# Sequence changes in a 64-residue minibinder against adenine DNA glycosylase

The target is a bacterial adenine DNA glycosylase, of which the sequence below may be a single domain.

Target sequence: MPWRQTRNPYHILVSEIMLQQSQVERVMGKYGDFLAKFPDFRTLAGAPWPEVMAVWQGLGYNRRALSLKRLAQAVMENWGGVLPAKEEDLRSLPGIGPATAGALLAFAFEQPVTFIETNIRRVFLHFFFSRRTGITDGEILPLVAETLDHERVRDWYYALMDYGVELKKTGPNPNRRSAHYSRQSPFNGSNREVRGRILQTLLSRPALSVEELARTMGISHTRTRAALEQLLAEGFVIRHDEKVCLARHV

Starting minibinder, the first baseline: MSKKEKRKIILEIAFAVGEIITNLQFEYEDLKEDSDSDEDEIKELKKIIISLFQEKIKIVMLIN

Computed backbone of the complex, before any changes:
Amino acid sequence: MPWRQTRNPYHILVSEIMLQQSQVERVMGKYGDFLAKFPDFRTLAGAPWPEVMAVWQGLGYNRRALSLKRLAQAVMENWGGVLPAKEEDLRSLPGIGPATAGALLAFAFEQPVTFIETNIRRVFLHFFFSRRTGITDGEILPLVAETLDHERVRDWYYALMDYGVELKKTGPNPNRRSAHYSRQSPFNGSNREVRGRILQTLLSRPALSVEELARTMGISHTRTRAALEQLLAEGFVIRHDEKVCLARHV
Amino acid sequence: MSKKEKRKIILEIAFAVGEIITNLQFEYEDLKEDSDSDEDEIKELKKIIISLFQEKIKIVMLIN
């Protein structure tokens, strides 16, 4: 995995955001191309949104791409292009929650912080909570802290996560016993599908009316308008006259 | 030894240690539910479980 071969905070951040809701195989196919086109925070912050979206195609969950671009802008504006090395500062950035902040502190900055993600959760549920259900991350995190190797933080967490992947191959998903477990919504026929199709259509046809979008996609005007209003509110697209297009800058 | 063969052996050892940890964790849970159990012995058993868990992950670290 190429993101394990670097300590560059930007490289690690991009991988962490891609891995949030994309399979490793898809991230492997996109990670190199993304970094070749957008090699640092300055380049990503200045890049036109349609160019970022074009490279993101195939990863899905496109709000991550928008958040990552806005994150790059915030790093340029507030930290001079240098990713901050404090949990509270990282958490202030778009799209960064506790797990992502912890991962950045551990992997990019080698700090002995406690964090939890799907594979780490699986290991601790398997060994320490095998007979119980409804386990909170608040119950797991003290054990993560107690067991942490403070000398080899990166290697420790990578080994822990790799062990969690191997555990998944041998049995039922232990994360279903976690109070924080949730399933992704169905994609086909979903609002997420309609939103994705609007963005894909506007990449190839840069200015369309709502009627033209609906007809091009084969989707009702009502569903198309509802999804489009969400995209407008979120800043993915802009309205110009009676047509919509991808926002150039977000 | 190839990297693939080394990885396989390391994971087999780690899973074997994992079985020991699972059995000790079950014993720990049973002792905690027994009102006649010695609290100091329960604490020592938990320390052993934590130590074995740490060593198991250190074994997995040898893959690199």

All structures and binding outcomes described here are computed predictions; none has been measured.

## 1. E29H

The first mutant carries one change, E29H, in helix 1 of the binder. In the baseline, E29 forms a salt bridge with the target's R131, a loop residue, and the neighbouring binder residue D30 does the same.

The model predicts a large loss, so the baseline stays as it was. H29 still rests against R131, but both salt bridges to that arginine are gone, E29's and D30's alike. A new hydrogen bond from the side chain of binder Q25 to the backbone of target F127 does not make up for this. The likely reason is charge: histidine lacks the full negative charge that glutamate offers to an arginine.

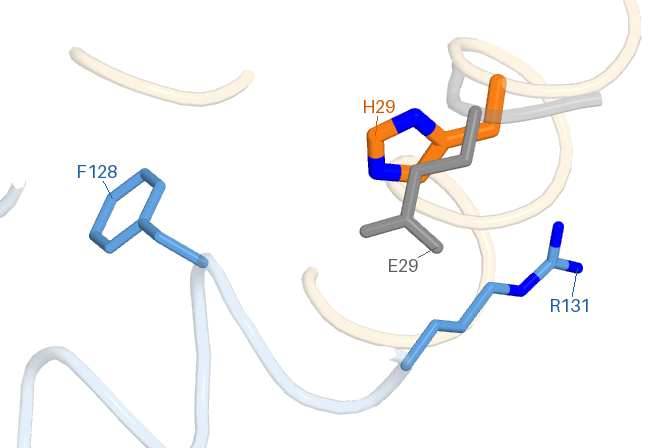
Close-up of E29H with target residues F128 and R131; the old side chain is gray, the new one orange and the target's residues blue. The close-ups each come from a single predicted structure, whose polar contacts are dashed; the text counts only contacts that most of the models share.

## 2. F26H

This mutant changes F26 to histidine, again in helix 1. The phenylalanine lies against target R131, in the same loop that E29 reaches.

The change is predicted to be neutral, and the baseline is kept. H26 holds the contact with R131 and adds a hydrogen bond to target S130. A plausible reading is that the polar bond offsets the smaller greasy surface, leaving little net difference.

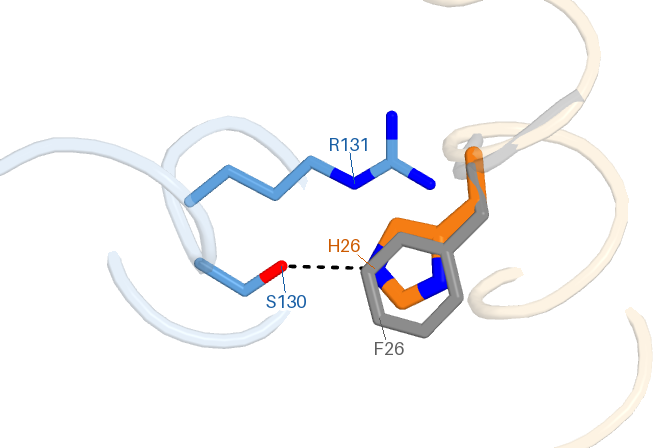
Close-up of F26H with target residues S130 and R131.

## 3. F15Y and I49N

Two changes come together here. In helix 1, F15 sits among the target's Y163, E166, L167 and T170, and becomes tyrosine. In helix 2, I49 packs against target F128, and becomes asparagine.

The pair is less likely to bind, by the model, and is not carried forward. Y15 has no lasting contact with the target, and N49 makes only a marginal one with F128. Elsewhere in helix 1, R7 loses its salt bridge with target E166, L11 its packing on E166, and A14 its packing on Y163; a new hydrogen bond from binder N64 to target D162 is the only gain. Both changes put polar groups where the baseline has purely greasy side chains, which may explain the loss, though the pair cannot show which one matters more.

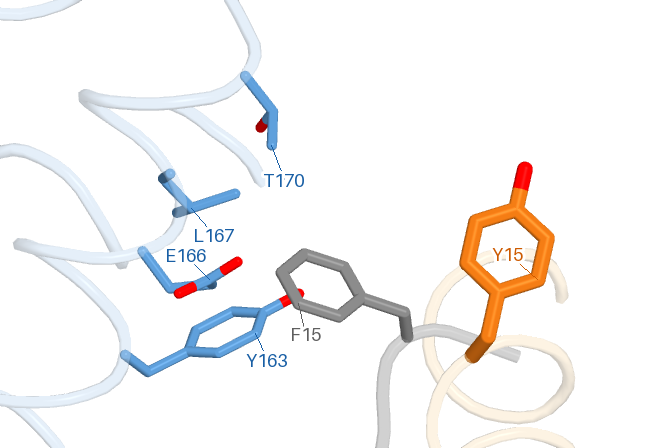
Close-up of F15Y with target residues Y163, E166, L167 and T170.

## 4. Q25K and I49F

Position 49 changes again, this time to phenylalanine, alongside Q25K in helix 1. In the baseline both Q25 and I49 pack on target F128, one from each helix.

A large predicted loss follows, and the baseline stands. The model does not settle on a reliable placement for this mutant, so its new contacts cannot be read. The cause therefore remains open, as does the share that belongs to each change.

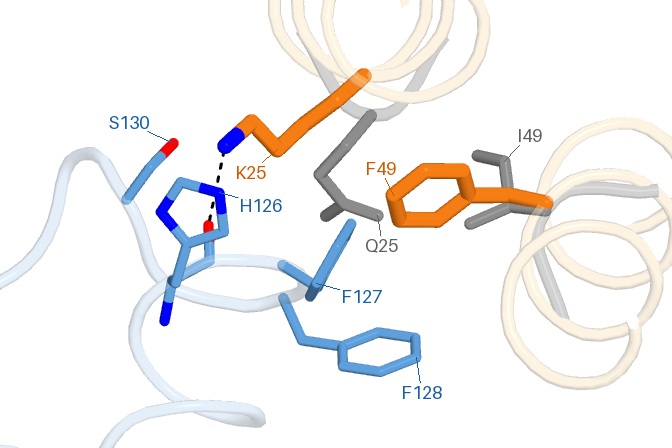
Close-up of Q25K and I49F with target residues H126, F127, F128 and S130.

## 5. I50V and F53Y

Both changes fall in helix 2. I50 packs on target F128, E146 and T147 and is shortened to valine. F53 touches more of the target than any other binder residue, meeting V123, F124, F127, F128, T147 and L160, and gains a hydroxyl group as tyrosine.

Together they are predicted to be strongly deleterious, and neither is kept. Once more the predicted complex is too uncertain for its contacts to be interpreted. Lost greasy surface at 50 and an added polar group at 53 are both possible causes, and this mutant cannot separate them.

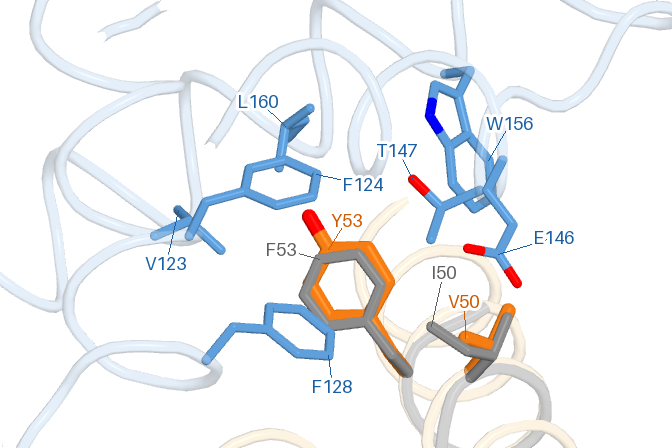
Close-up of I50V and F53Y with target residues V123, F124, F128, E146, T147, W156 and L160.

## 6. V60F

V60, near the end of helix 2, packs on the target's A159 and Y163. The change replaces this compact side chain with a much larger aromatic one.

The model predicts a loss, and the baseline remains in place. Yet F60 itself touches more of the target than V60 did, adding D162 and E166 to A159 and Y163. Binder K56 also gains a hydrogen bond to Y163, and I57 packs there. The cost appears in helix 1, where R7, L11 and A14 lose their contacts with E166 and Y163. The added bulk probably displaces helix 1 from this shared surface.

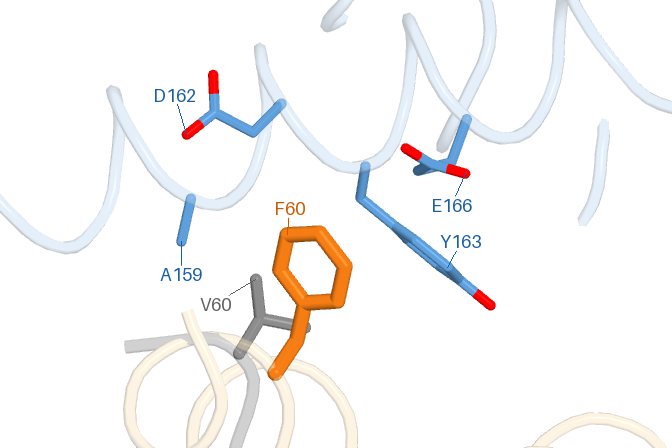
Close-up of V60F with target residues A159, D162, Y163 and E166.

## 7. F53L

F53 is now changed on its own, to leucine. The baseline phenylalanine fills a largely greasy pocket on the target formed by V123, F124, F127, F128, T147 and L160.

This change is predicted to be harmful, and F53 is retained. L53 keeps F124, F127, F128 and T147 but no longer reaches V123 or L160. Two other helix 2 contacts also go: V60 with Y163, and M61 with A159. Leucine is still greasy, so size and shape are the likelier issue; it is smaller than phenylalanine and has no aromatic ring.

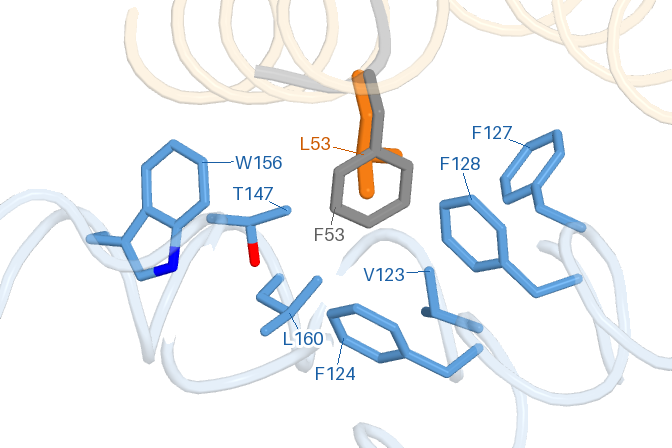
Close-up of F53L with target residues V123, F124, F127, F128, T147, W156 and L160.

## 8. L11H and F26Y

Both changes lie in helix 1. L11 packs against target E166, and F26 against target R131; they become histidine and tyrosine.

The mutant is less likely to bind, by the model, so the baseline does not move. At 26 the new contacts look favourable: Y26 still packs on R131, its side chain hydrogen-bonds to S130, and its backbone bonds to R131. H11, by contrast, has no stable contact with the target. R7 loses its salt bridge with E166, and both A14 and F15 lose Y163, while N64 gains a hydrogen bond to D162. The losses cluster around position 11, which hints that L11H is the costly half, but the pair does not prove it.

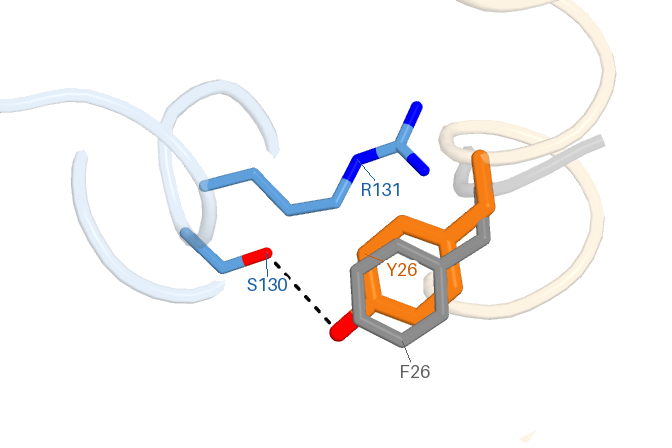
Close-up of F26Y with target residues S130 and R131.

## 9. T22L and I49T

In helix 1, T22 makes only slight contact with the target's H126 and F127, and is changed to leucine. In helix 2, I49 packs on F128 and becomes threonine.

Here the model gives a predicted gain, and both changes are carried forward into a new baseline. L22 packs firmly on H126 and F127, whereas T49 makes only a marginal contact with F128. I50 no longer packs on E146, nor I57 on A159. The likeliest source of the gain is the greasy leucine side chain set against aromatic neighbours, although the effect of I49T alone is unknown.

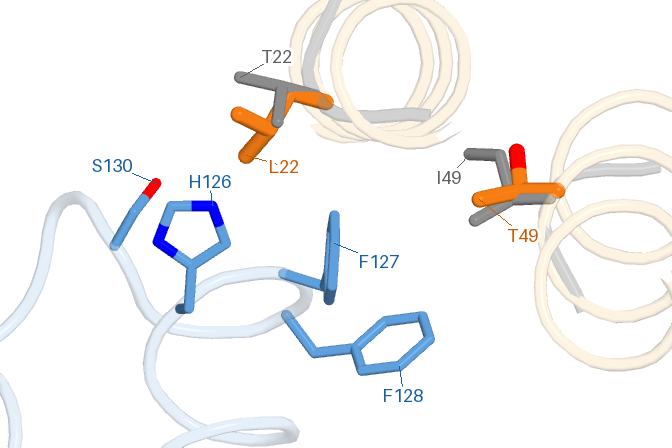
Close-up of T22L and I49T with target residues H126, F127, F128 and S130.

## 10. F53Y

Tyrosine returns at position 53, now alone and on the new baseline. F53 still meets V123, F124, F127, F128, T147 and L160.

The change is predicted to be deleterious, and phenylalanine stays. Y53 keeps every one of those contacts except L160, and binder F15 gains packing on T170. With so little else altered, the likely penalty is the polar hydroxyl group placed in mostly greasy surroundings.

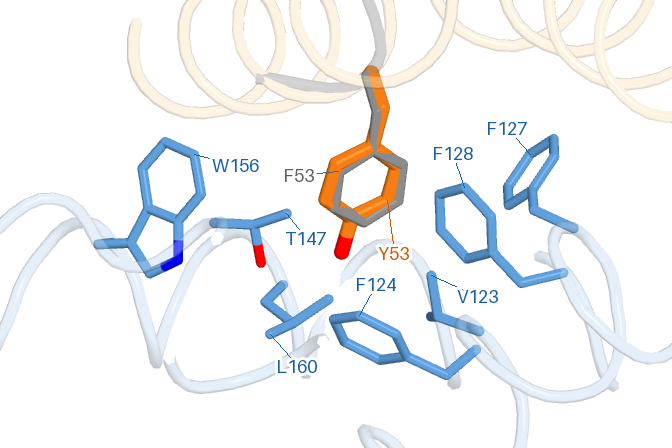
Close-up of F53Y with target residues V123, F124, F127, F128, T147, W156 and L160.

## 11. A14V

A14 is a small helix 1 residue that packs directly on target Y163. Valine adds only two carbon atoms.

Even so, a large loss is predicted, and the baseline keeps its alanine. V14 is left with a faint contact to Y163, while R7 and L11 both lose E166. New hydrogen bonds, from K56 to Y163 and from N64 to D162, do not compensate. The probable reason is size: there seems to be little spare room between helix 1 and Y163.

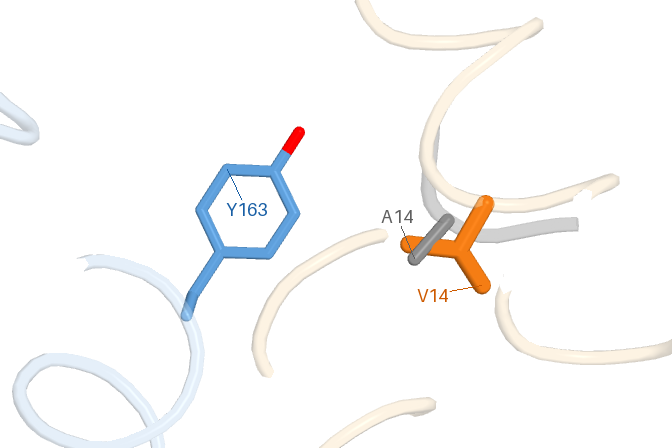
Close-up of A14V with target residue Y163.

## 12. R7M and E29R

Two charged residues of helix 1 change together. R7 forms a salt bridge with target E166 and becomes methionine; E29 packs on and forms a salt bridge with target R131, and becomes arginine.

The model predicts a large loss, and neither change is kept. M7 finds no steady partner, and R29 leaves R131 for a marginal contact with F128. L11, A14 and F15 also lose contacts, with E166, Y163 and L167 respectively. T49 packing on F128, I50 on E146 and an N64 hydrogen bond to D162 are gained. The pair removes one attraction and replaces another with repulsion between like charges, a likely reason for the loss, but the two effects are not separated.

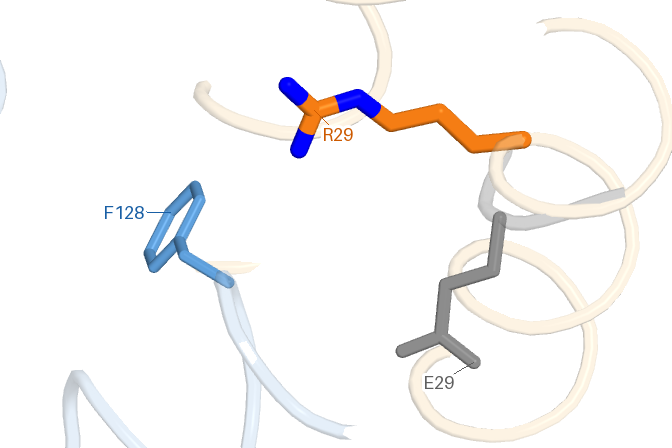
Close-up of E29R with target residue F128, the old binder laid onto the new pose.

## 13. K56M

K56, in helix 2, lies against the target's F127 and Y163. The change swaps its charged side chain for an uncharged, greasy one.

The mutant is more likely to bind, by the model, and K56M joins T22L and I49T in the baseline. M56 packs on the same two aromatic residues, and I57 regains its packing on A159. Since the direct partners are unchanged, the benefit probably comes from polarity: methionine can sit against aromatic rings without a charge to keep hydrated.

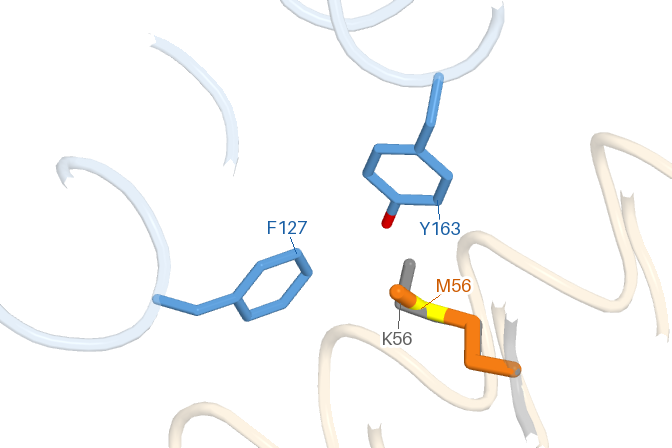
Close-up of K56M with target residues F127 and Y163.

## 14. L11N and M56Q

L11 in helix 1 packs on target E166, and M56 in helix 2 on F127 and Y163. Both become polar amides, asparagine and glutamine.

A predicted loss results, and the baseline is unchanged. N11 scarcely meets E166. Q56 retains F127 and Y163 and adds a hydrogen bond to Y163, yet that extra bond does not rescue the mutant. Less greasy surface at both sites is a reasonable explanation, with the share of each unresolved.

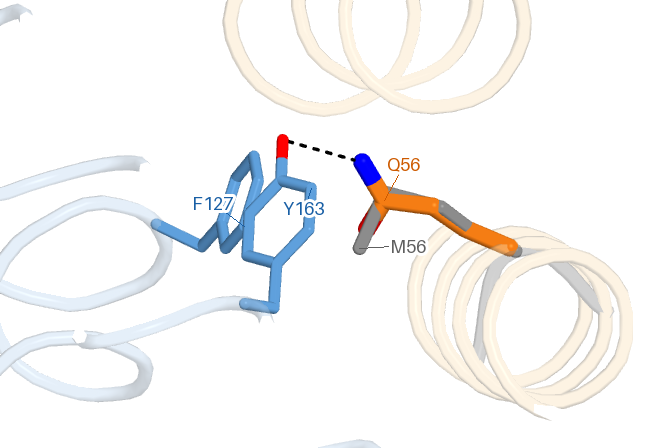
Close-up of M56Q with target residues F127 and Y163.

## 15. I21F and M61Y

I21, in helix 1, packs on target F127 and becomes phenylalanine. M61, near the end of helix 2, packs on R152, D155, W156 and A159 and becomes tyrosine.

The pair is predicted to be neutral, so the baseline is kept. F21 touches F128 as well as F127, and Y61 keeps all four partners while adding a hydrogen bond to D149. R7 exchanges its salt bridge with E166 for one with D162, the backbone of A14 bonds to Y163, and K46 forms a salt bridge with E146. L22, however, loses H126. The contacts alone do not explain why these additions bring no predicted gain.

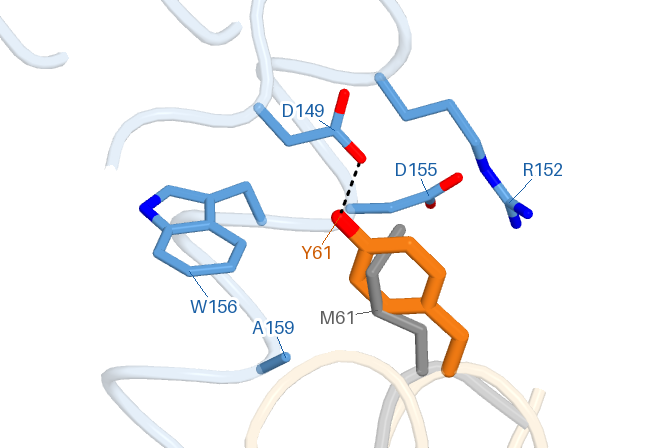
Close-up of M61Y with target residues D149, R152, D155, W156 and A159.

## 16. F26H

Histidine is tried again at position 26, this time with T22L, I49T and K56M present. F26 still packs on target R131.

The result is again no real predicted difference, and F26 stays. H26 packs on R131 and hydrogen-bonds to S130, as it did on the starting design. The same balance between greasy surface and a polar bond probably applies.

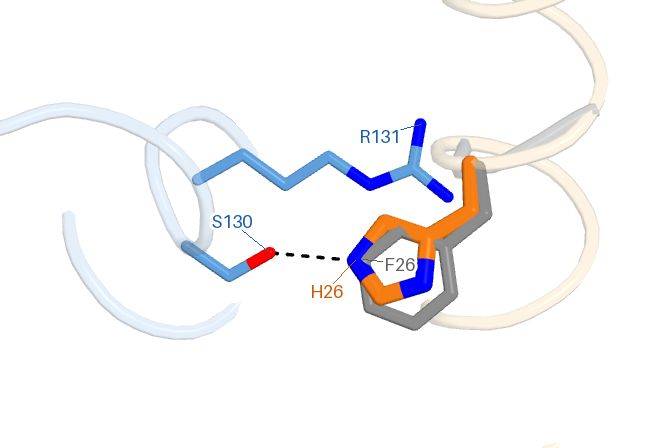
Close-up of F26H with target residues S130 and R131.

## The best design and what the target favors

The best design overall is the baseline with T22L, I49T and K56M, a predicted gain over the start: MSKKEKRKIILEIAFAVGEIILNLQFEYEDLKEDSDSDEDEIKELKKITISLFQEMIKIVMLIN

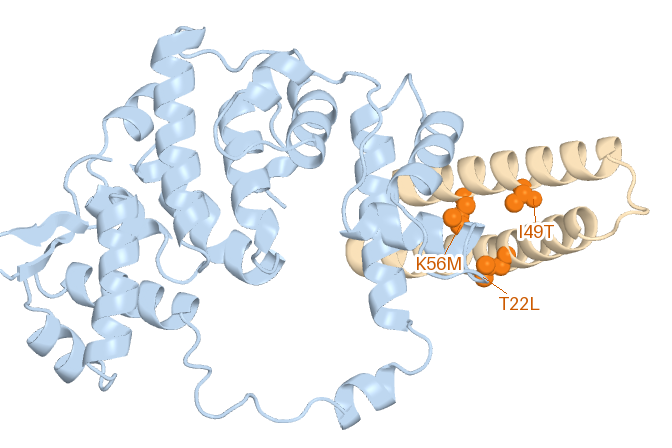
The whole final complex, with the target pale blue, the binder pale orange and the side chains that differ from the start shown as orange spheres.

The predictions favor a binder that presents greasy side chains to the target's aromatic patch and places charge only at its edges. Position 53 is the clearest case: phenylalanine suits the pocket around F124, F127 and F128, and both leucine and tyrosine alone are predicted to be worse. Next to it, methionine at 56 is favored over lysine against F127 and Y163. Leucine at 22 probably helps against H126 and F127, though it was tried only together with I49T. Position 49 itself is unresolved, since every change there came with another.

Where the helices meet Y163, small side chains are favored: alanine at 14 and valine at 60, with larger replacements predicted to cost contacts in helix 1. Leucine at 11 seems worth keeping, as both polar replacements appear in losing pairs.

At the edge, a negative charge at 29 suits target R131; histidine is predicted to be harmful there, and arginine appears in a losing pair. R7 pairs with acidic E166, but its own worth was never isolated. Position 26 tolerates phenylalanine or histidine.

The things to avoid, then, are polar groups in the pocket at 53, extra bulk facing Y163, and loss of negative charge beside R131. A new hydrogen bond or a longer list of contacts is not enough by itself: several mutants gain one or the other and are still predicted to bind less well.